The surface we want to cover belongs to a restriction endonuclease from Micrococcales. It takes in the end of a helix, several strands and some proline-rich loops, and much of it is nonpolar. Our binder is a nanobody.

The target: MPPNHYRAGADFEREVRAHLIRHGYEVIRSAGSKTKVDLLAFKTGQVLVIQCKRNGSLPPAERVEVRRIAALIPTALPLLAARPGITFNMLTGDGPHDRTPWAPDPKETP

The starting nanobody: QVQLQESGGGLVQAGSSLRLACAATGSNLLILRGGWYRQAPGKQRGMVAIINFLGTAEYADSVKGRFTISRDNAKNTVYLQMNSLKPEDTATYYCHALILVGIGTPSSQRSYWGQGTQVTVSS

Backbone model:
């Protein structure tokens, strides 16, 4: 019997990765089951430190950790990726409402 | 339109303190990174201090321990507290800010410079 919740979480992370690649980022996805950050994405002059939670609910310790890691790199943004579709928010503080909507630039048409 | 207003410069004696302020005016803005740069006659403009929205600060070696950068997000203002001023600190000080207006995207971030404020430290 497949573990649907496990697969759905990993599938979301892969979907977010593919999305950012289409928007011009190099993306590294964390390996293993216990990582501090799900995705690291970057392009010239920009670094994104990303935690993925489909339901948009990021525990306080994880909010603090994503922000701490992003703070190590002056150009990095701490992001939460969530449903519906793929939405991003910058974590502008440690509180659950300290969020500012963020999006990658529109991709260029072929 | 977003504008940066600098204040707090002046003529002081060595050993004195000054506090520079850089206020960003505009609606729905977030200063992602703010900072101070300085330029003395005949020299290139150099970084003095920068601070990002997470509170991470970086300083030029020549000012570490004497200058402190801080920010007030509610007022969209970045401050530079300059203590133990030396004649070598004499320069025009420029505020720089990387600012988001509205929904953040890489293309919506814009760089702004202030017009400069003079700091003169006499011996």
């Amino acid at each position: 019997m497949p573990p649907n919740h496990y697969r759905a979480g990993a599938d979301f992370e892969r979907e977010v990765r593919a999305h950012l690649i289409r928007h011009g980022y190099e993306v590294i996805r964390s390996a293993g089951s216990k990582t501090k950050v799900d995705l690291l994405a970057f392009k010239t002059g920009q670094v994104l430190v990303i935690q993925c939670k489909r339901n948009g609910s990021l525990p306080p310790a994880e909010r603090v950790e994503v922000r701490r890691i992003a703070a190590l790199i002056p150009t990095a943004l701490p992001l939460l990726a969530a449903r519906p579709g793929i939405t991003f928010n910058m974590l502008t503080g440690d509180g659950p409402h300290d969020r500012t909507p963020w999006a990658p630039d529109p991709k260029e048409t072929p | 339109q977003v504008q940066l207003q600098e204040s707090g410069g002046g003529l002081v004696q060595a050993g004195s303190s000054l506090r520079l302020a850089c206020a960003a005016t505009g609606s729905n803005l977030l200063i992602l990174r703010g900072g101070w740069y300085r330029q003395a006659p005949g020299k290139q403009r150099g970084m003095v201090a920068i601070i990002n929205f997470l509170g991470t600060a970086e300083y030029a070696d020549s000012v570490k321990g004497r200058f402190t950068i801080s920010r007030d997000n509610a007022k969209n203002t970045v401050y530079l507290q300059m203590n133990s001023l030396k004649p070598e600190d004499t320069a025009t000080y420029y505020c720089h800010a990387l600012i988001l207006v509205g929904i953040g995207t890489p293309s919506s971030q814009r760089s702004y410079w202030g017009q400069g404020t003079q700091v003169t430290v006499s011996s």

Numbering runs sequentially along each chain, with no antibody scheme. Every structure and binding outcome here is computed, not measured. Each design modifies the best sequence so far, which we call the reference, and replaces it only by improving on it.

## Design 1: T105I

Given T105I, predicted binding stays about level. In CDR3, T105 rests against target A103, whereas isoleucine only grazes target P101. The nanobody shifts, its L32 settling onto target L77 and M90 while its L100 leaves M90. Such gains and losses may cancel, and we keep threonine.

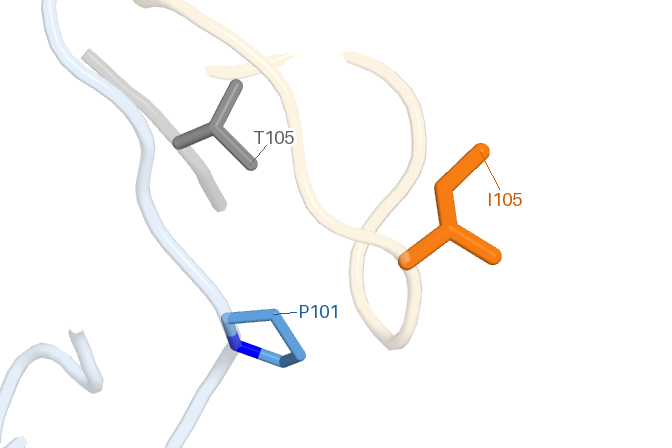
T105I near target P101, with the old binder laid onto the new pose, the old side chain gray, the new one orange and target residues blue. Each close-up shows one of several predicted models, with close polar atoms joined by dashes; the text counts only contacts that most of the models share.

## Design 2: L30R/F53L

The binder with L30R/F53L should bind less avidly than the reference. In CDR2, F53 lies against target L77, P78 and T92, while L30 in CDR1 skims target M90 and T92. The variant cannot be placed reliably, so we can only suspect the lost ring or the added charge.

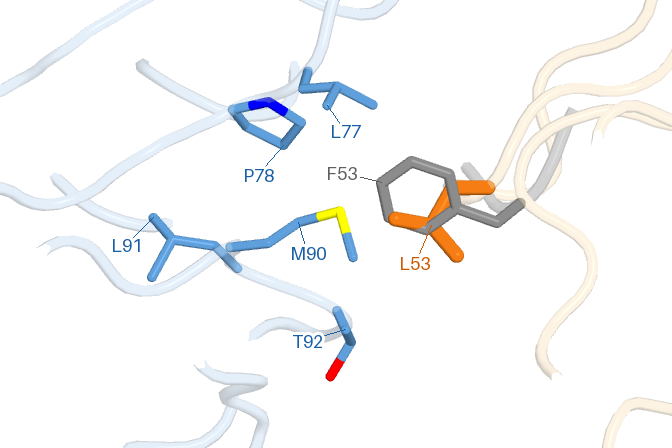
F53L beside target L77, P78, M90 and T92.

## Design 3: L100K/P106V

The sequence containing L100K/P106V is predicted to bind more loosely. Both positions are in CDR3: L100 meets target M90, and P106 nestles among target Q46, W102, P104 and D105. No dependable pose emerges. Lysine may suit methionine poorly, or valine may lack the backbone restraint that proline supplies.

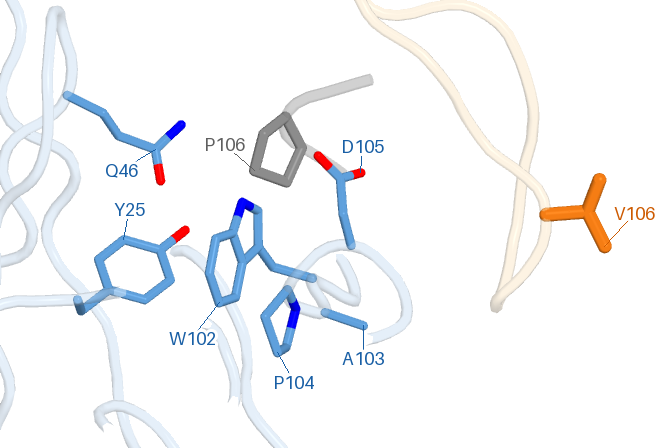
P106V, laid onto the earlier pose, among target Q46, W102, P104 and D105.

## Design 4: L32M/S107A

With L32M/S107A, modelled binding drops sharply. L32 in CDR1 brushes target L77 and M90, and S107 in CDR3 hydrogen-bonds to target D105. Alanine removes the serine hydroxyl, a plausible cost, but the new arrangement is uncertain and methionine may share the blame.

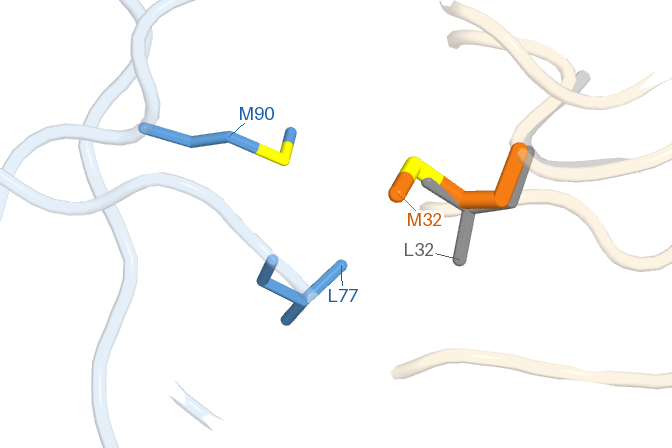
L32M next to target L77 and M90.

## Design 5: N52F/L100V

A nanobody carrying N52F/L100V should hold the target less firmly than the reference. N52 in CDR2 has only a glancing contact with target P74. We get no trustworthy pose; perhaps phenylalanine crowds that spot, or valine falls short of target M90.

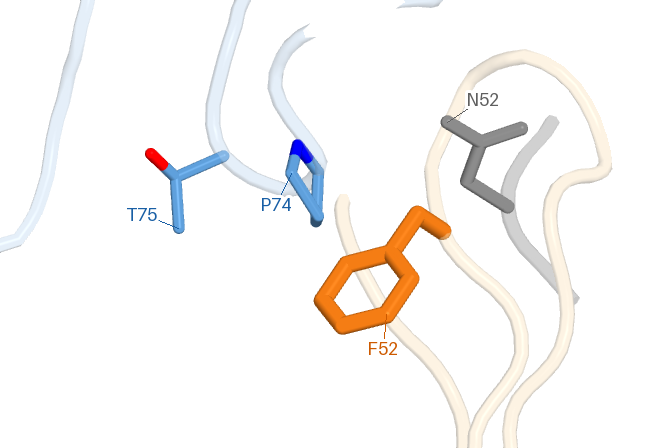
N52F by target P74 and T75.

## Design 6: F53I

With F53I alone, the sequence is expected to bind far more loosely, and it finds no convincing placement. Isoleucine is still hydrophobic, so we infer that target L77, P78 and T92 favor the size and flat face of phenylalanine.

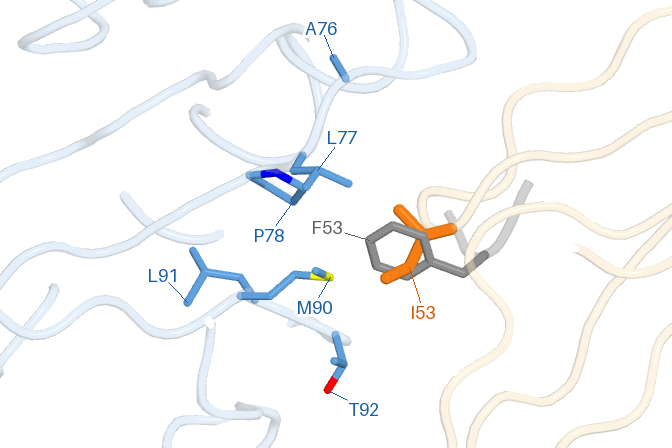
F53I amid target L77, P78, M90 and T92.

## Design 7: L54F/V101L

Given L54F/V101L, computed binding falls steeply. L54 in CDR2 fits between target P78 and helix residues R67, A70 and A71, while V101 in CDR3 has no consistent partner. The variant's pose is unresolved, but a ring may be too bulky beside that helix.

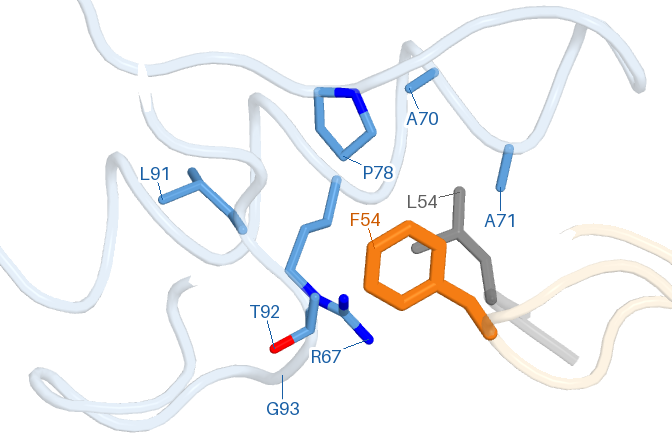
L54F, laid onto the earlier pose, against target R67, A70, A71 and P78.

## Design 8: L32N/L54F

The L32N/L54F binder should bind much less avidly than the reference, and its position is unclear. The ring at 54 recurs, now with a polar asparagine where leucine brushed target L77 and M90. Either could be responsible.

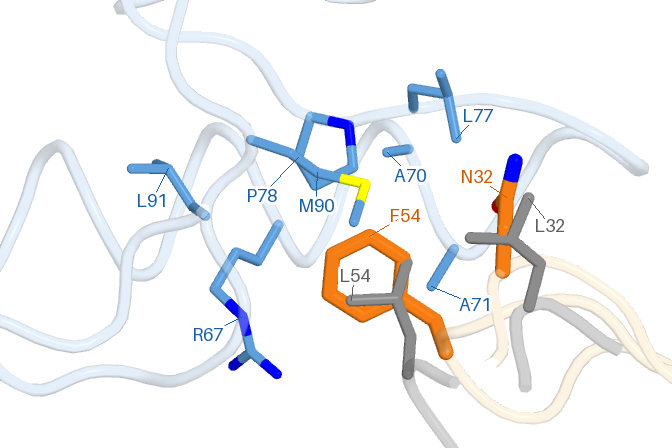
L54F and L32N with target R67, A70, A71, L77 and M90.

## Design 9: F53T/L54F

The sequence containing F53T/L54F is predicted to bind far more weakly, again without a reliable pose. Threonine probably covers less of target L77 and P78. Every design with L54F fares badly, which casts suspicion on it, though none tests it alone.

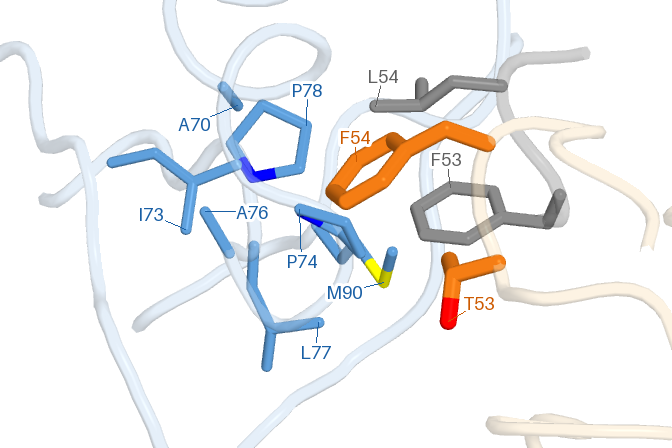
L54F and F53T with target A70, L77, P78 and M90.

## Design 10: L98N/I103L

Given L98N/I103L, predicted binding rises greatly. Within CDR3, position 103 trades target P101 for T100, while 98 makes no stable contact before or after. The nanobody repositions: L32 engages target L77 and M90, F53 moves from L77 to M90, and L54 and L100 lose target R67 and M90 respectively.

These exchanges don't readily explain so large a gain. A reshaped CDR3 may seat the binder better, but we cannot separate the two substitutions. Both enter the new reference.

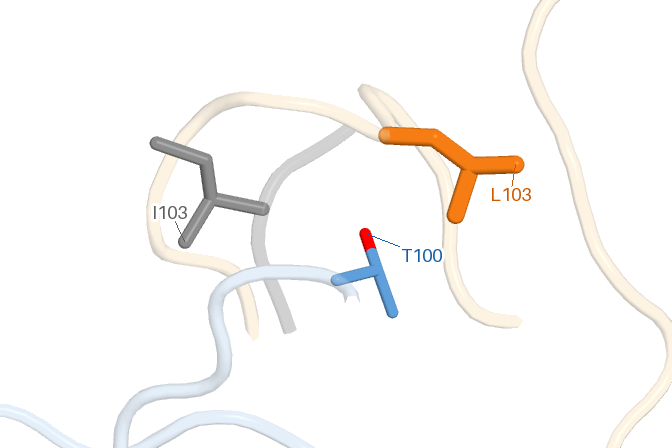
I103L at target T100, with the old binder laid onto the new pose.

## Design 11: T105G/S107Y

The binder with T105G/S107Y should bind far less avidly than our new reference. There, S107 bonds backbone to backbone with target A103, and T105 grazes target P101. The variant has no clear placement. Flexible glycine or bulky tyrosine might disturb that backbone pairing.

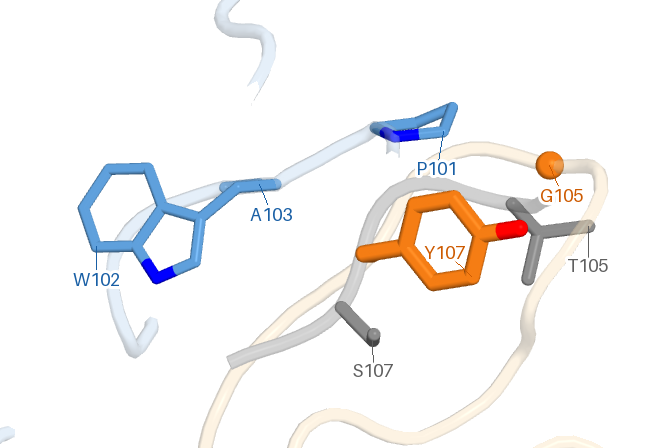
S107Y and T105G alongside target P101, W102 and A103.

## Design 12: N52V/P106W

The N52V/P106W sequence is expected to bind much more loosely. In the reference, N52 hydrogen-bonds to the backbone of target P74, and binder P106 leans on target P101. Valine's side chain cannot make that bond, and tryptophan needs far more room than proline. Without a credible pose, both explanations remain guesses.

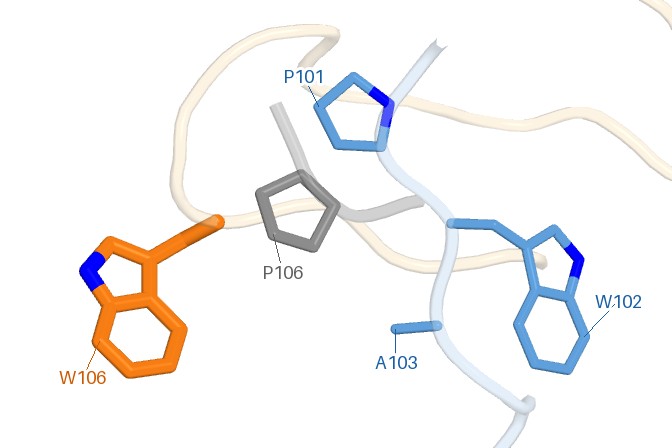
P106W near target P101, W102 and A103.

## Design 13: R33Y/E58F

With R33Y/E58F, modelled binding rises. In CDR1, arginine lay against target P74 and T75; tyrosine contacts G45 and T75 and hydrogen-bonds to the G45 backbone. In CDR2, glutamate scarcely reached target P74, whereas phenylalanine covers L72, I73 and P74.

Binder N52 also switches its hydrogen bonding from target P74 to the backbones of A71 and I73, and F53 regains target L77, although CDR3 gives up contacts with target T100 and P101. Aromatic rings probably suit this uncharged patch better than charged side chains. The pair joins the reference.

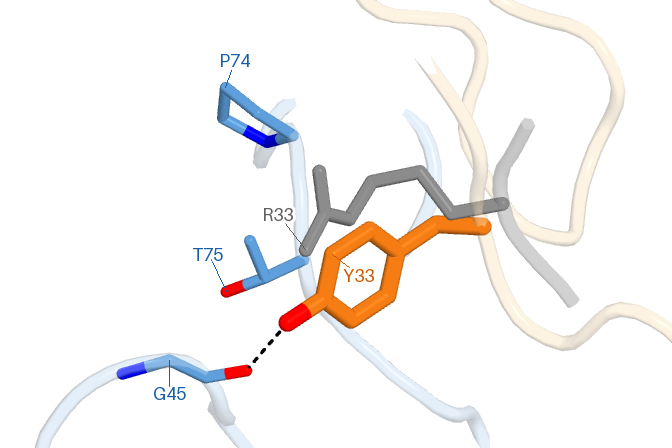
R33Y beside target G45, P74 and T75.

## Design 14: L54H

The nanobody with L54H should bind far less avidly than the reference. Yet histidine keeps leucine's target partners, R67, A70, A71 and P78, and adds hydrogen bonds to R67. The contacts alone don't account for the loss. Burying a polar ring may cost more than those bonds repay, and a poor fit for rings would also agree with the L54F designs.

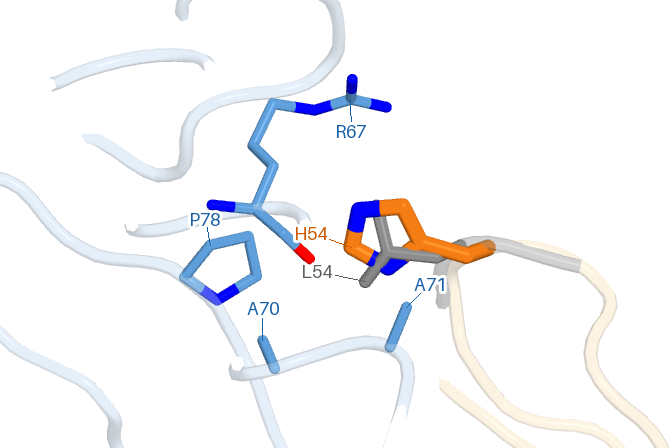
L54H among target R67, A70, A71 and P78.

## Design 15: L30I/L32F

The sequence containing L30I/L32F is predicted to bind much more loosely. Position 30 loses its faint touch on target M90, and position 32 moves from target L77 and M90 to A76 and L77. CDR3 picks up contacts with target W102 and P101, but CDR1 letting go of M90 may outweigh them.

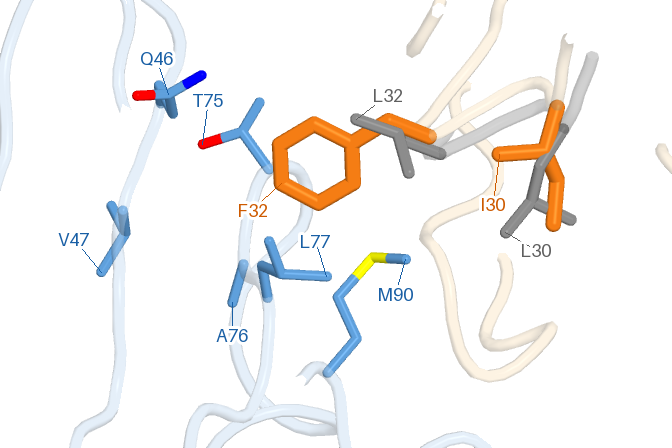
L32F and L30I with target A76, L77 and M90.

## Design 16: S108P

Given S108P, computed binding rises. In CDR3, serine hardly met target D105, and proline presses against it. Binder P106 recovers target P101, S107 pairs again with the backbone of target A103, and Q109 exchanges target W102 and D105 for Q46. Proline plausibly stiffens the loop in a matching shape, and we keep it.

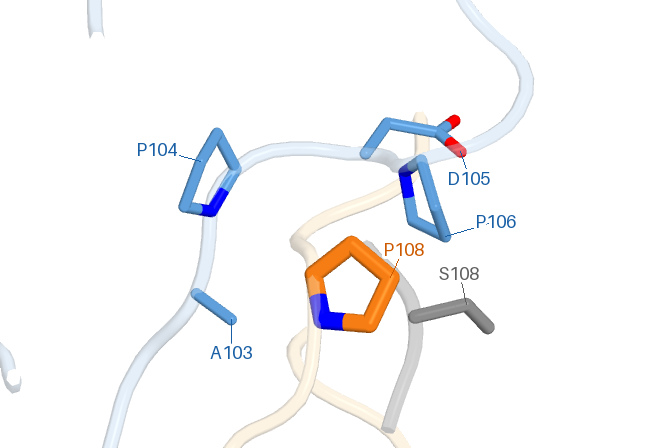
S108P along target A103, P104, D105 and P106.

## What this target wants

Our best design overall carries R33Y/E58F/L98N/I103L/S108P and is predicted to bind far better than the start.

Its sequence: QVQLQESGGGLVQAGSSLRLACAATGSNLLILYGGWYRQAPGKQRGMVAIINFLGTAFYADSVKGRFTISRDNAKNTVYLQMNSLKPEDTATYYCHANILVGLGTPSPQRSYWGQGTQVTVSS

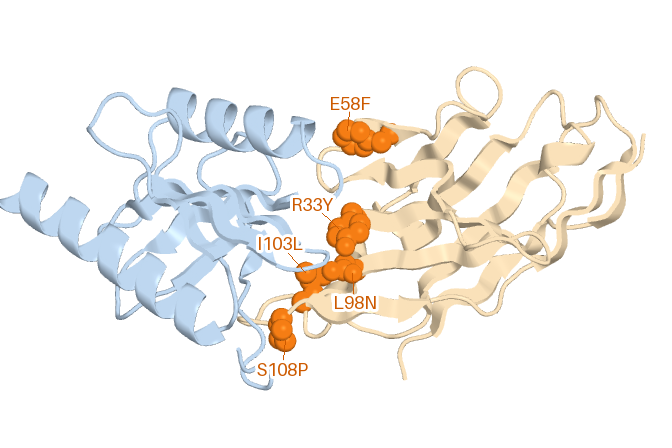
The final complex, with the target pale blue, the binder pale orange and side chains that differ from the start as orange spheres.

The predictions favor a closely fitted hydrophobic center. That means phenylalanine at binder position 53 over target L77, P78, M90 and T92, leucine at 54 against the helix, and leucines at 32 and 100 on target M90. Beside these, they favor the aromatic pair Y33 and F58 along target L72 to T75.

The favored polar side chains mostly reach target backbone: binder Y33 and N98 bond to G45, N52 to A71 and I73, and T56 to A71. In CDR3, the models prefer prolines at 106 and 108, flanking the S107 backbone bond to target A103, with Q109 bonding to target Q46 and R110 forming a salt bridge with target D105.

They argue against a smaller side chain at 53 or histidine at 54 and, less certainly because the evidence comes from paired substitutions, against phenylalanine at 54 or replacing L32, N52, L100, P106 or S107. On this surface, an added hydrogen bond appears to be no substitute for a side chain of suitable shape and polarity.